The target is neocarzinostatin, from Micromonospora.

Target sequence: MPAIGIAAVATLGLTAAASAPAAAGPEMGLGAAPSVTVTPSADLVDGQVVTVRASGLRPSTVYHIGECAIVGADLPCNGAETVHVEATASGTLSTNLTVRLVYQGTLGPDGTPWGTVDCGKVPCGIGMFNDLGEGAGTDIFFK

Starting nanobody, numbered sequentially along the chain: QVQLQESGGGLVQPGGSLRLSCAASGTTGVPFYMGWYRQAPGKERELVASITSSGRTYYAESVEGRFTISRDNVKNTLYLQMNSLKPEDTAMYYCRDLVTGSWGQGTQVTVSS

In silico complex, binder last:
């Protein structure tokens, strides 16, 4: 059975309750997890530029930052608007990102086509990750 | 690379509970998206539940309300609490890093009828 439509339900039900925000990122065994904030994160319109800020990242490491949804087993991201930013030596970054209400989702670094993501029908967020699979994410909400 | 090791499987009666664990090693960072999959004999692997580092979750319809996914980002450990188990839940359960595509080796869950 397709689990695709259920991704929205799962994400809405548990995001706040299940997270302690990941401890700040890898600072040589400190156990901190990265964190990400997006400004603005709500009342968004199609094509809006948001500011993504993060800390706790692996220093001097490239992160891929993009709009993504969890749909069933897949993480379709808006590859067309994804940006690549190297974290500072202190493990921080800041970048602008364009978000779309509806986008053509892609999977993985090679950009394998997935299909249409409609953030009016499924919950979307900003994800950021490096090639080791480390990262963080936070929800965004369209009008 | 990230290495994933599942534990906690076993034999349980219908209505029983099990808690699966997946330890991630080979990195000091926090994996972004993690999930549990299962594969029953003769079937394809299917996603059971997933969770982001910020705690956003997804559950397959067949397990919603009975299974709970969680994670400890300090220990890089992923959990699946399975309650009200049914014979249909019998499968090999796999932990997966959804960003890298890495799989664990699996842990068997058997629910006797």

Every structure and outcome here is a computed prediction, and no affinity has been measured.

## Mutant 1: G29→D

G29, in the binder's CDR1 loop, hydrogen bonds through its backbone to the target's E134. The predicted interaction is essentially unaffected by G29→D, so the starting design remains the parent sequence. Aspartate keeps that bond and rests against E134, but any benefit may be offset by the neighboring negative charges and by contacts lost elsewhere as the binder shifts.

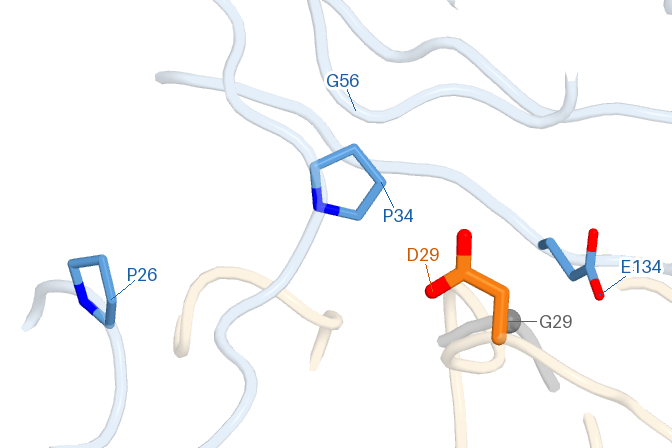
G29→D near target E134, with the old side chain in gray, the new one in orange and target residues in blue. Throughout, dashed lines are the polar contacts of just the one model drawn; the text goes by what most predictions agree on, which may be fewer bonds.

## Mutant 2: D97→S

The binder's D97, in CDR3, only grazes target L132 and G133. Grafting D97→S onto the parent sequence loosens its predicted grip. The binder shifts, and serine makes no lasting target contact. Such a faint contact hardly explains the loss, so aspartate may help shape the loop.

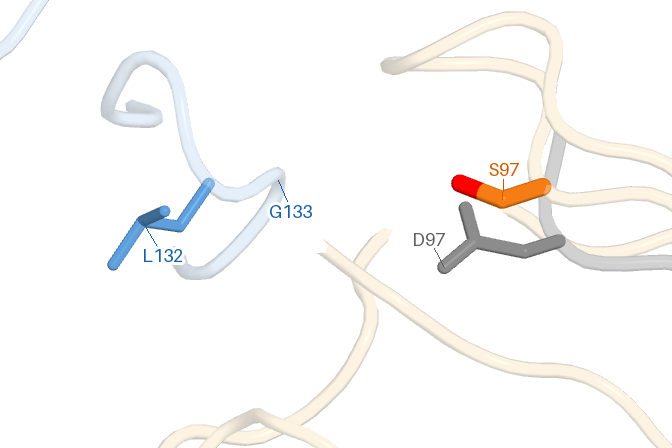
D97→S beside target L132 and G133.

## Mutant 3: S50→F

S50, in CDR2, just brushes the target's G72. With S50→F, predicted affinity falls below that of the parent sequence. The mutant has no reliable pose to inspect, but a phenyl ring may be too large for the space serine occupies.

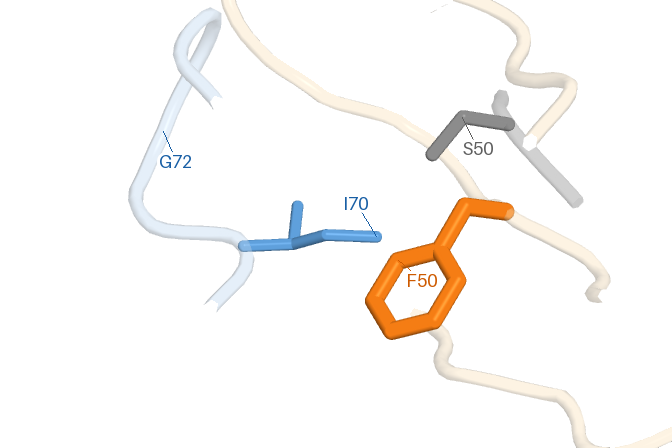
S50→F near target I70 and G72.

## Mutant 4: F32→L

F32, in CDR1, lies against target L75, G127, A136 and G137, and its backbone hydrogen bonds to that of G133. When F32→L is modeled, it appears to impair binding. No convincing pose emerges. Leucine is also hydrophobic, so this glycine-rich surface probably favors the breadth and flatness of a ring.

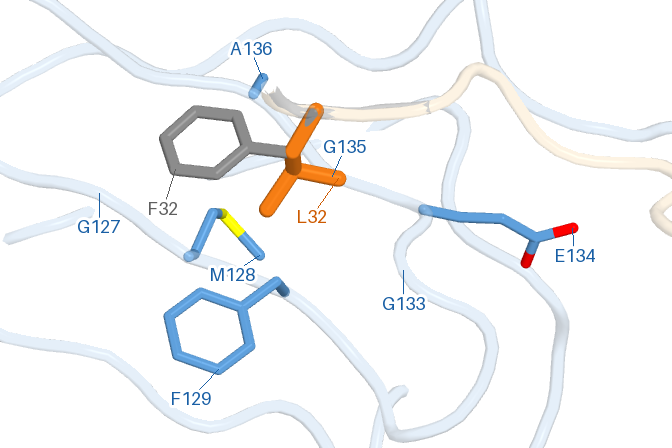
F32→L overlaid on the parent's pose, with target G127, F129, G133 and A136.

## Mutant 5: S54→M

The binder's S54, in CDR2, sits at the fringe of target G137. Predicted binding holds steady with S54→M, and the change is not kept. Methionine reaches target A136 and G137, but in the shifted pose binder F32 loses G137 and binder R56 loses target P123. The gains and losses seem to cancel.

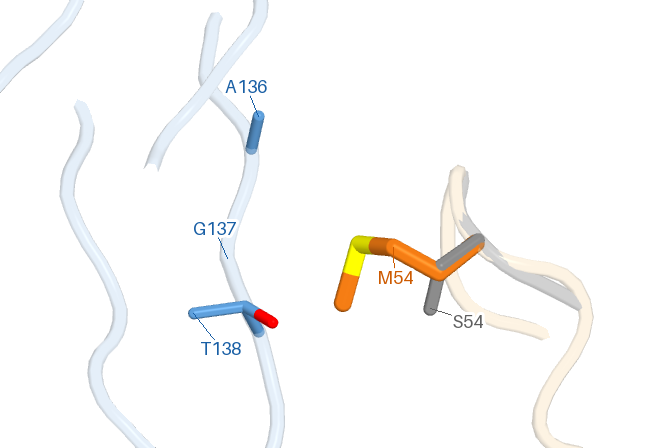
S54→M near target A136 and G137, with the parent overlaid on the mutant's pose.

## Mutant 6: T57→S

T57, also in CDR2, has no regular partner on the target. The modeled interaction is about the same with T57→S, so threonine stays. The pose moves, but serine finds no partner either, suggesting that the lost methyl group does little for the interface.

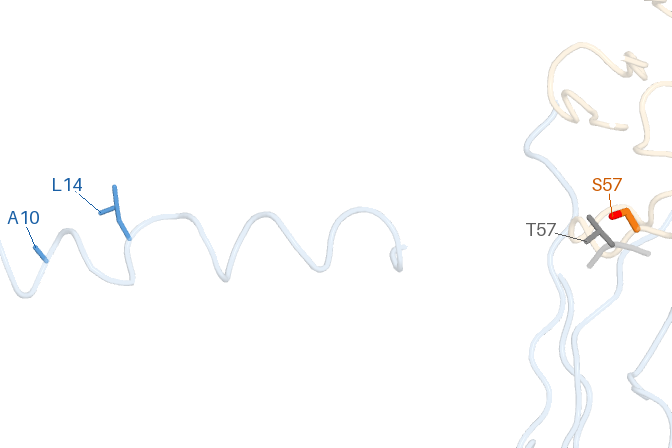
T57→S, shown with target A10 and L14.

## Mutant 7: G55→D

CDR2's G55 likewise makes no consistent contact with the target. Introducing G55→D leaves the predicted grip much as it was, and the parent sequence stands. Although the binder shifts, aspartate engages nothing consistently, so its charge probably sits in solvent.

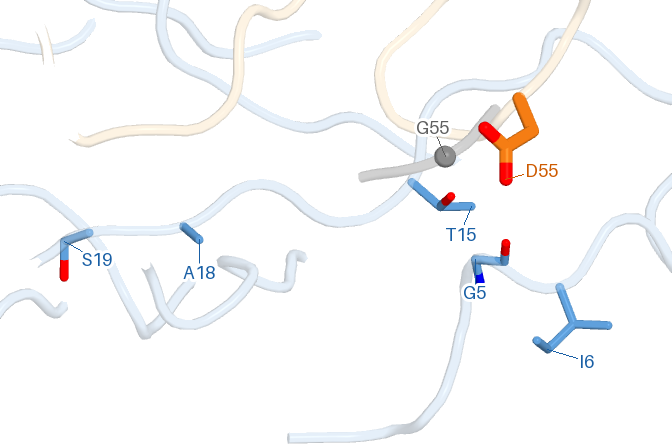
G55→D, shown with target T15, A18 and S19.

## Mutant 8: D97→V

D97→V replaces the CDR3 aspartate that skims target L132 and G133, this time with a branched hydrophobic residue. Predicted affinity drops sharply, and the mutant cannot be placed reliably. Since serine also falls short, aspartate may have a structural role that a small polar residue fills poorly and a nonpolar one worse still.

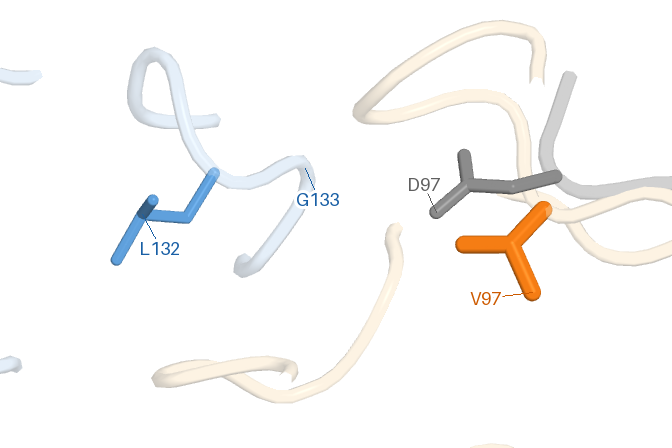
D97→V overlaid on the parent's pose, beside target L132 and G133.

## Mutant 9: Y58→F

Y58, in CDR2, rests on the target's G72. Modeling Y58→F, which removes only a hydroxyl, leaves binding roughly unaffected, and tyrosine stays. Phenylalanine has no stable target contact, and the shift takes binder F32 off target G127. Neither contact appears essential.

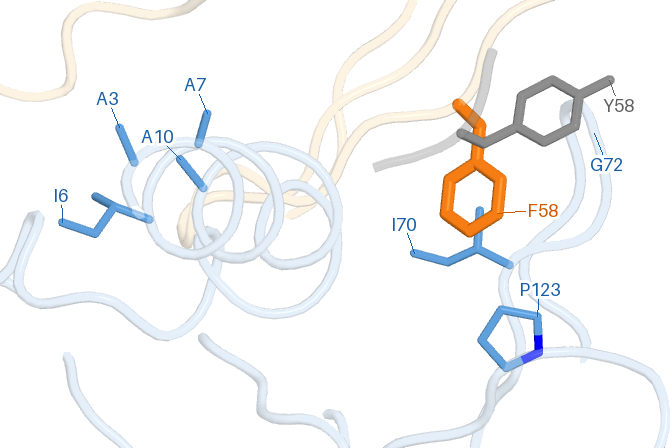
Y58→F near target I70, G72 and P123.

## Mutant 10: G29→K

G29→K puts a positive charge on the CDR1 residue whose backbone bonds to target E134. Predicted binding worsens. Lysine lies against E134 and hydrogen bonds to the backbone of target G56, but forms no salt bridge, and the original backbone bond is gone. Aspartate kept that bond while shedding the same contacts elsewhere, so the bond probably matters more than charge.

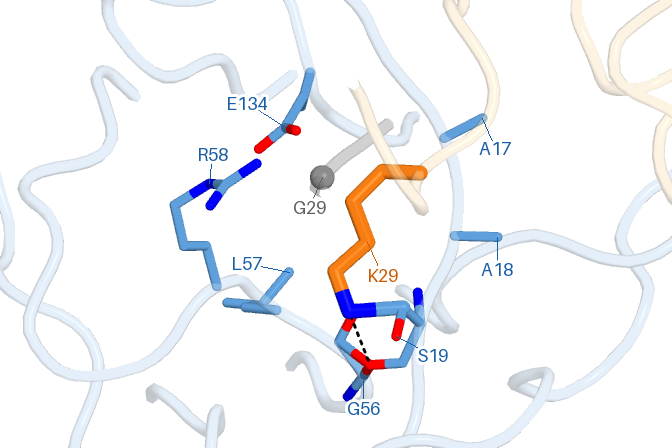
G29→K with target G56, R58 and E134.

## Mutant 11: G55→M

G55→M places a long, nonpolar side chain on a CDR2 glycine with no regular target contact. The predicted interaction is little changed, so glycine stays. Methionine finds no lasting partner, and binder F32 slips off target G137. As with aspartate, the position seems tolerant because it lies outside the interface.

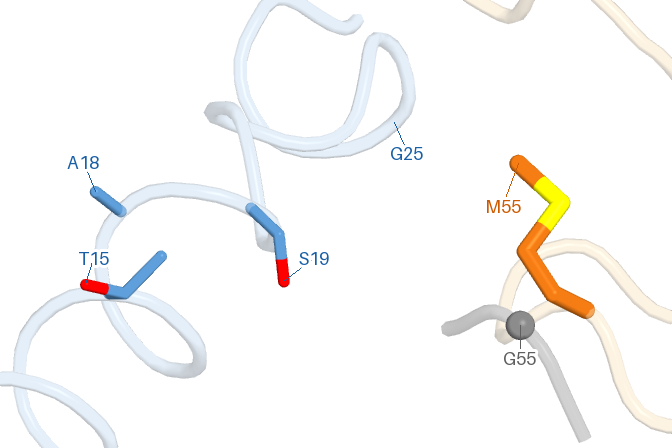
G55→M, shown with target T15, A18, S19 and G25.

## Mutant 12: L98→R

L98, in CDR3, makes only glancing contact with the target's A73. Grafting on L98→R greatly tightens the predicted grip, and this mutant becomes the parent sequence.

Arginine hydrogen bonds to the backbone of A73. Its long side chain ends in hydrogen-bond donors, which likely suit the exposed backbone of this target loop in a way leucine cannot. The binder also resettles, so the bond may not be the whole story: its T28 and Y58 gain target L30 and A73, while its F32 and Y33 lose target G137 and I70.

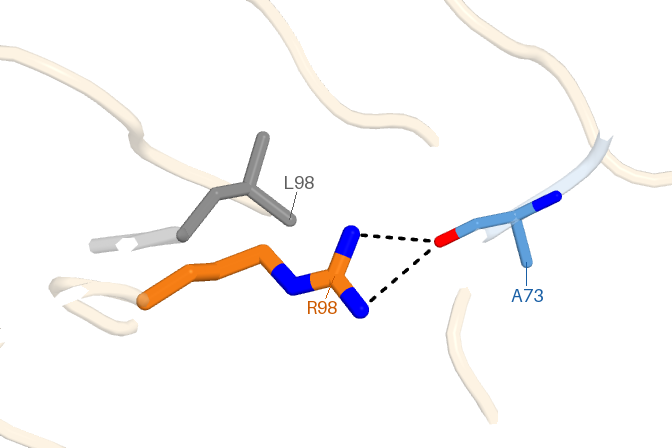
L98→R beside target A73.

## Mutant 13: G29→F

In the parent sequence, now carrying R98, G29 still bonds through its backbone to target E134. With G29→F, predicted affinity is greatly diminished. No dependable pose is found. Short aspartate is tolerated here, longer lysine hurts and bulky phenylalanine hurts more, which suggests limited room.

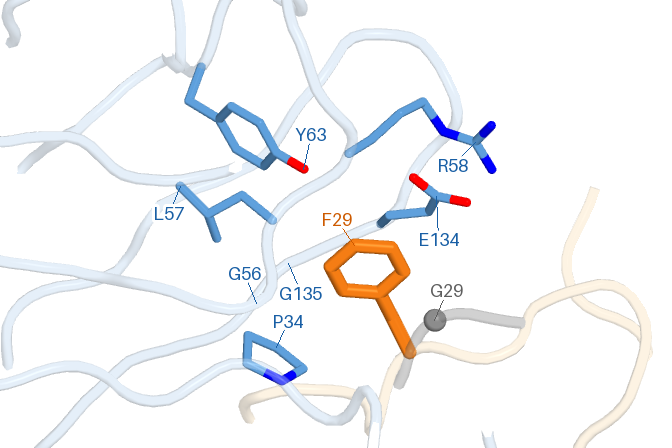
G29→F with target G56, R58, E134 and G135.

## Mutant 14: T27→R

T27, in CDR1, hydrogen bonds to target E134. In the model, T27→R appears to enhance binding, and it joins R98 in the parent sequence.

Arginine gives up that bond for one to the backbone of target L132, and lies along both L132 and E134. No salt bridge appears, so reach and packing are the likelier reasons. As the pose adjusts, binder V2 meets L132 and binder V30 moves from target P34 toward G31 and A32, though binder T28 and R56 lose target L30 and P123.

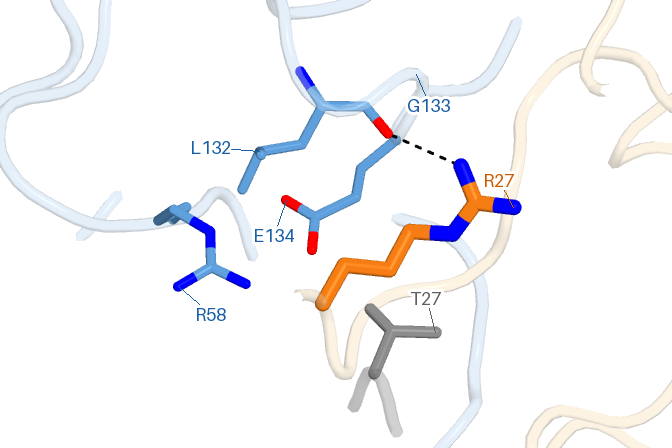
T27→R with target L132, G133 and E134.

## Mutant 15: G29→F with R27 present

G29→F now enters a CDR1 carrying R27, where the glycine's backbone bond to target E134 persists. Predicted binding is far worse. Again there is no trustworthy pose, so the nearby arginine apparently makes no extra room for a ring.

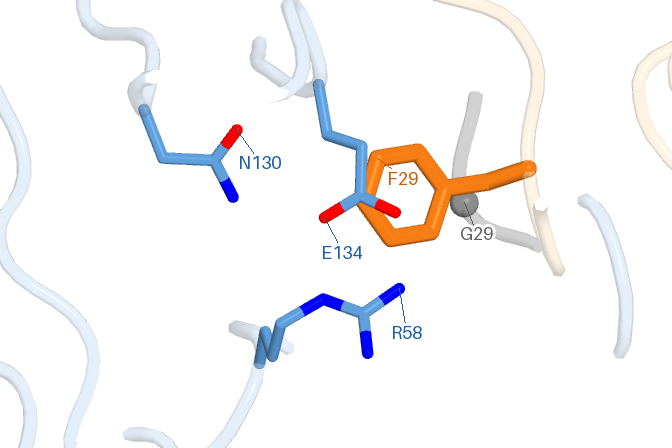
G29→F overlaid on the parent's pose, with target R58, N130 and E134.

## Mutant 16: Y33→D

In the parent sequence, CDR1's Y33 leans on target L75 and hydrogen bonds to the backbone of target A73. The predicted interaction benefits from Y33→D, and the change is carried forward.

Aspartate merely brushes L75, and binder V30 loses target G31, so the contacts don't explain the gain. One possibility is that removing the ring leaves more room for binder R98, which also bonds to A73.

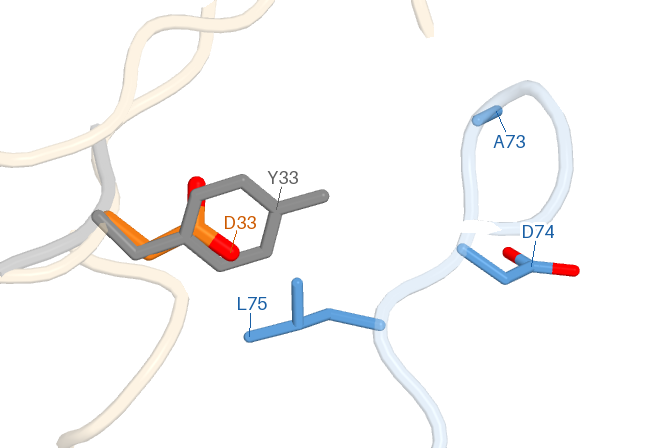
Y33→D near target A73, D74 and L75.

## Mutant 17: R27→A

The binder's R27 stretches along target L132 and E134 and bonds to the L132 backbone. Trimming it with R27→A greatly loosens the predicted grip, so arginine stays.

Alanine has no lasting target contact. Binder V2 also leaves L132 and binder V30 leaves target A32 and A33, though binder R56 regains target P123. Together with the threonine comparison, this suggests that a long, hydrogen-bonding side chain here steadies the surrounding interface.

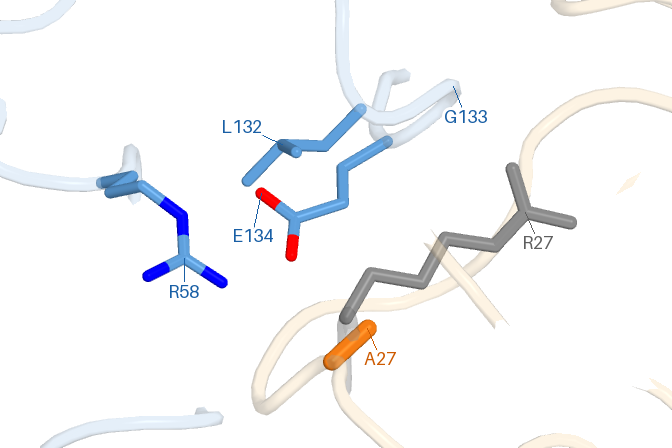
R27→A with target L132, G133 and E134.

## What this target wants

The best design combines T27→R, Y33→D and L98→R. It has a confidently modeled interface and is predicted to bind far better than the start.

Final sequence: QVQLQESGGGLVQPGGSLRLSCAASGRTGVPFDMGWYRQAPGKERELVASITSSGRTYYAESVEGRFTISRDNVKNTLYLQMNSLKPEDTAMYYCRDRVTGSWGQGTQVTVSS

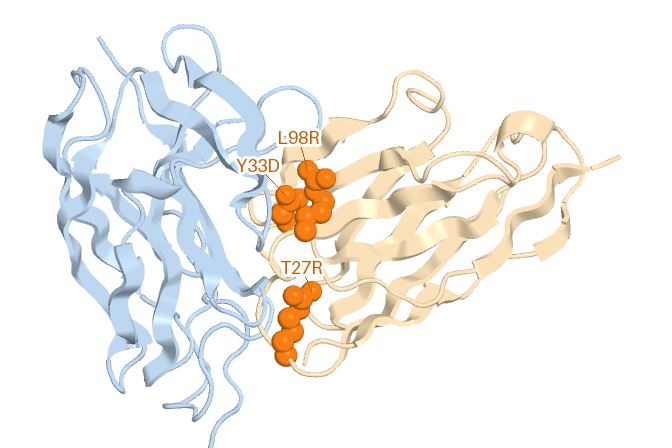
The final complex, with the target in pale blue, the binder in pale orange and side chains that differ from the start as orange spheres.

The predictions favor a binder that hydrogen bonds to the target's exposed backbone. CDR1 forms the core, running along target G133 to G135 with backbone bonds from binder T28, G29, V30 and F32. Position 29 does best small, and position 32 prefers a flat aromatic ring, which covers target L75, G127, F129, G135 and A136.

Arginines at binder positions 27 and 98 reach the backbones of target L132 and A73. Aspartate is favored over tyrosine at 33, and over serine or valine at 97, though neither preference is explained by contacts. The binder's R56 forms a salt bridge with target D139 and its V99 sits against target F129 and G133, but neither is tested by a change.

The changes tried at binder positions 54, 55, 57 and 58 make little predicted difference. The models argue against long or bulky side chains at 29, phenylalanine at 50, leucine at 32, replacing D97 and shortening R27.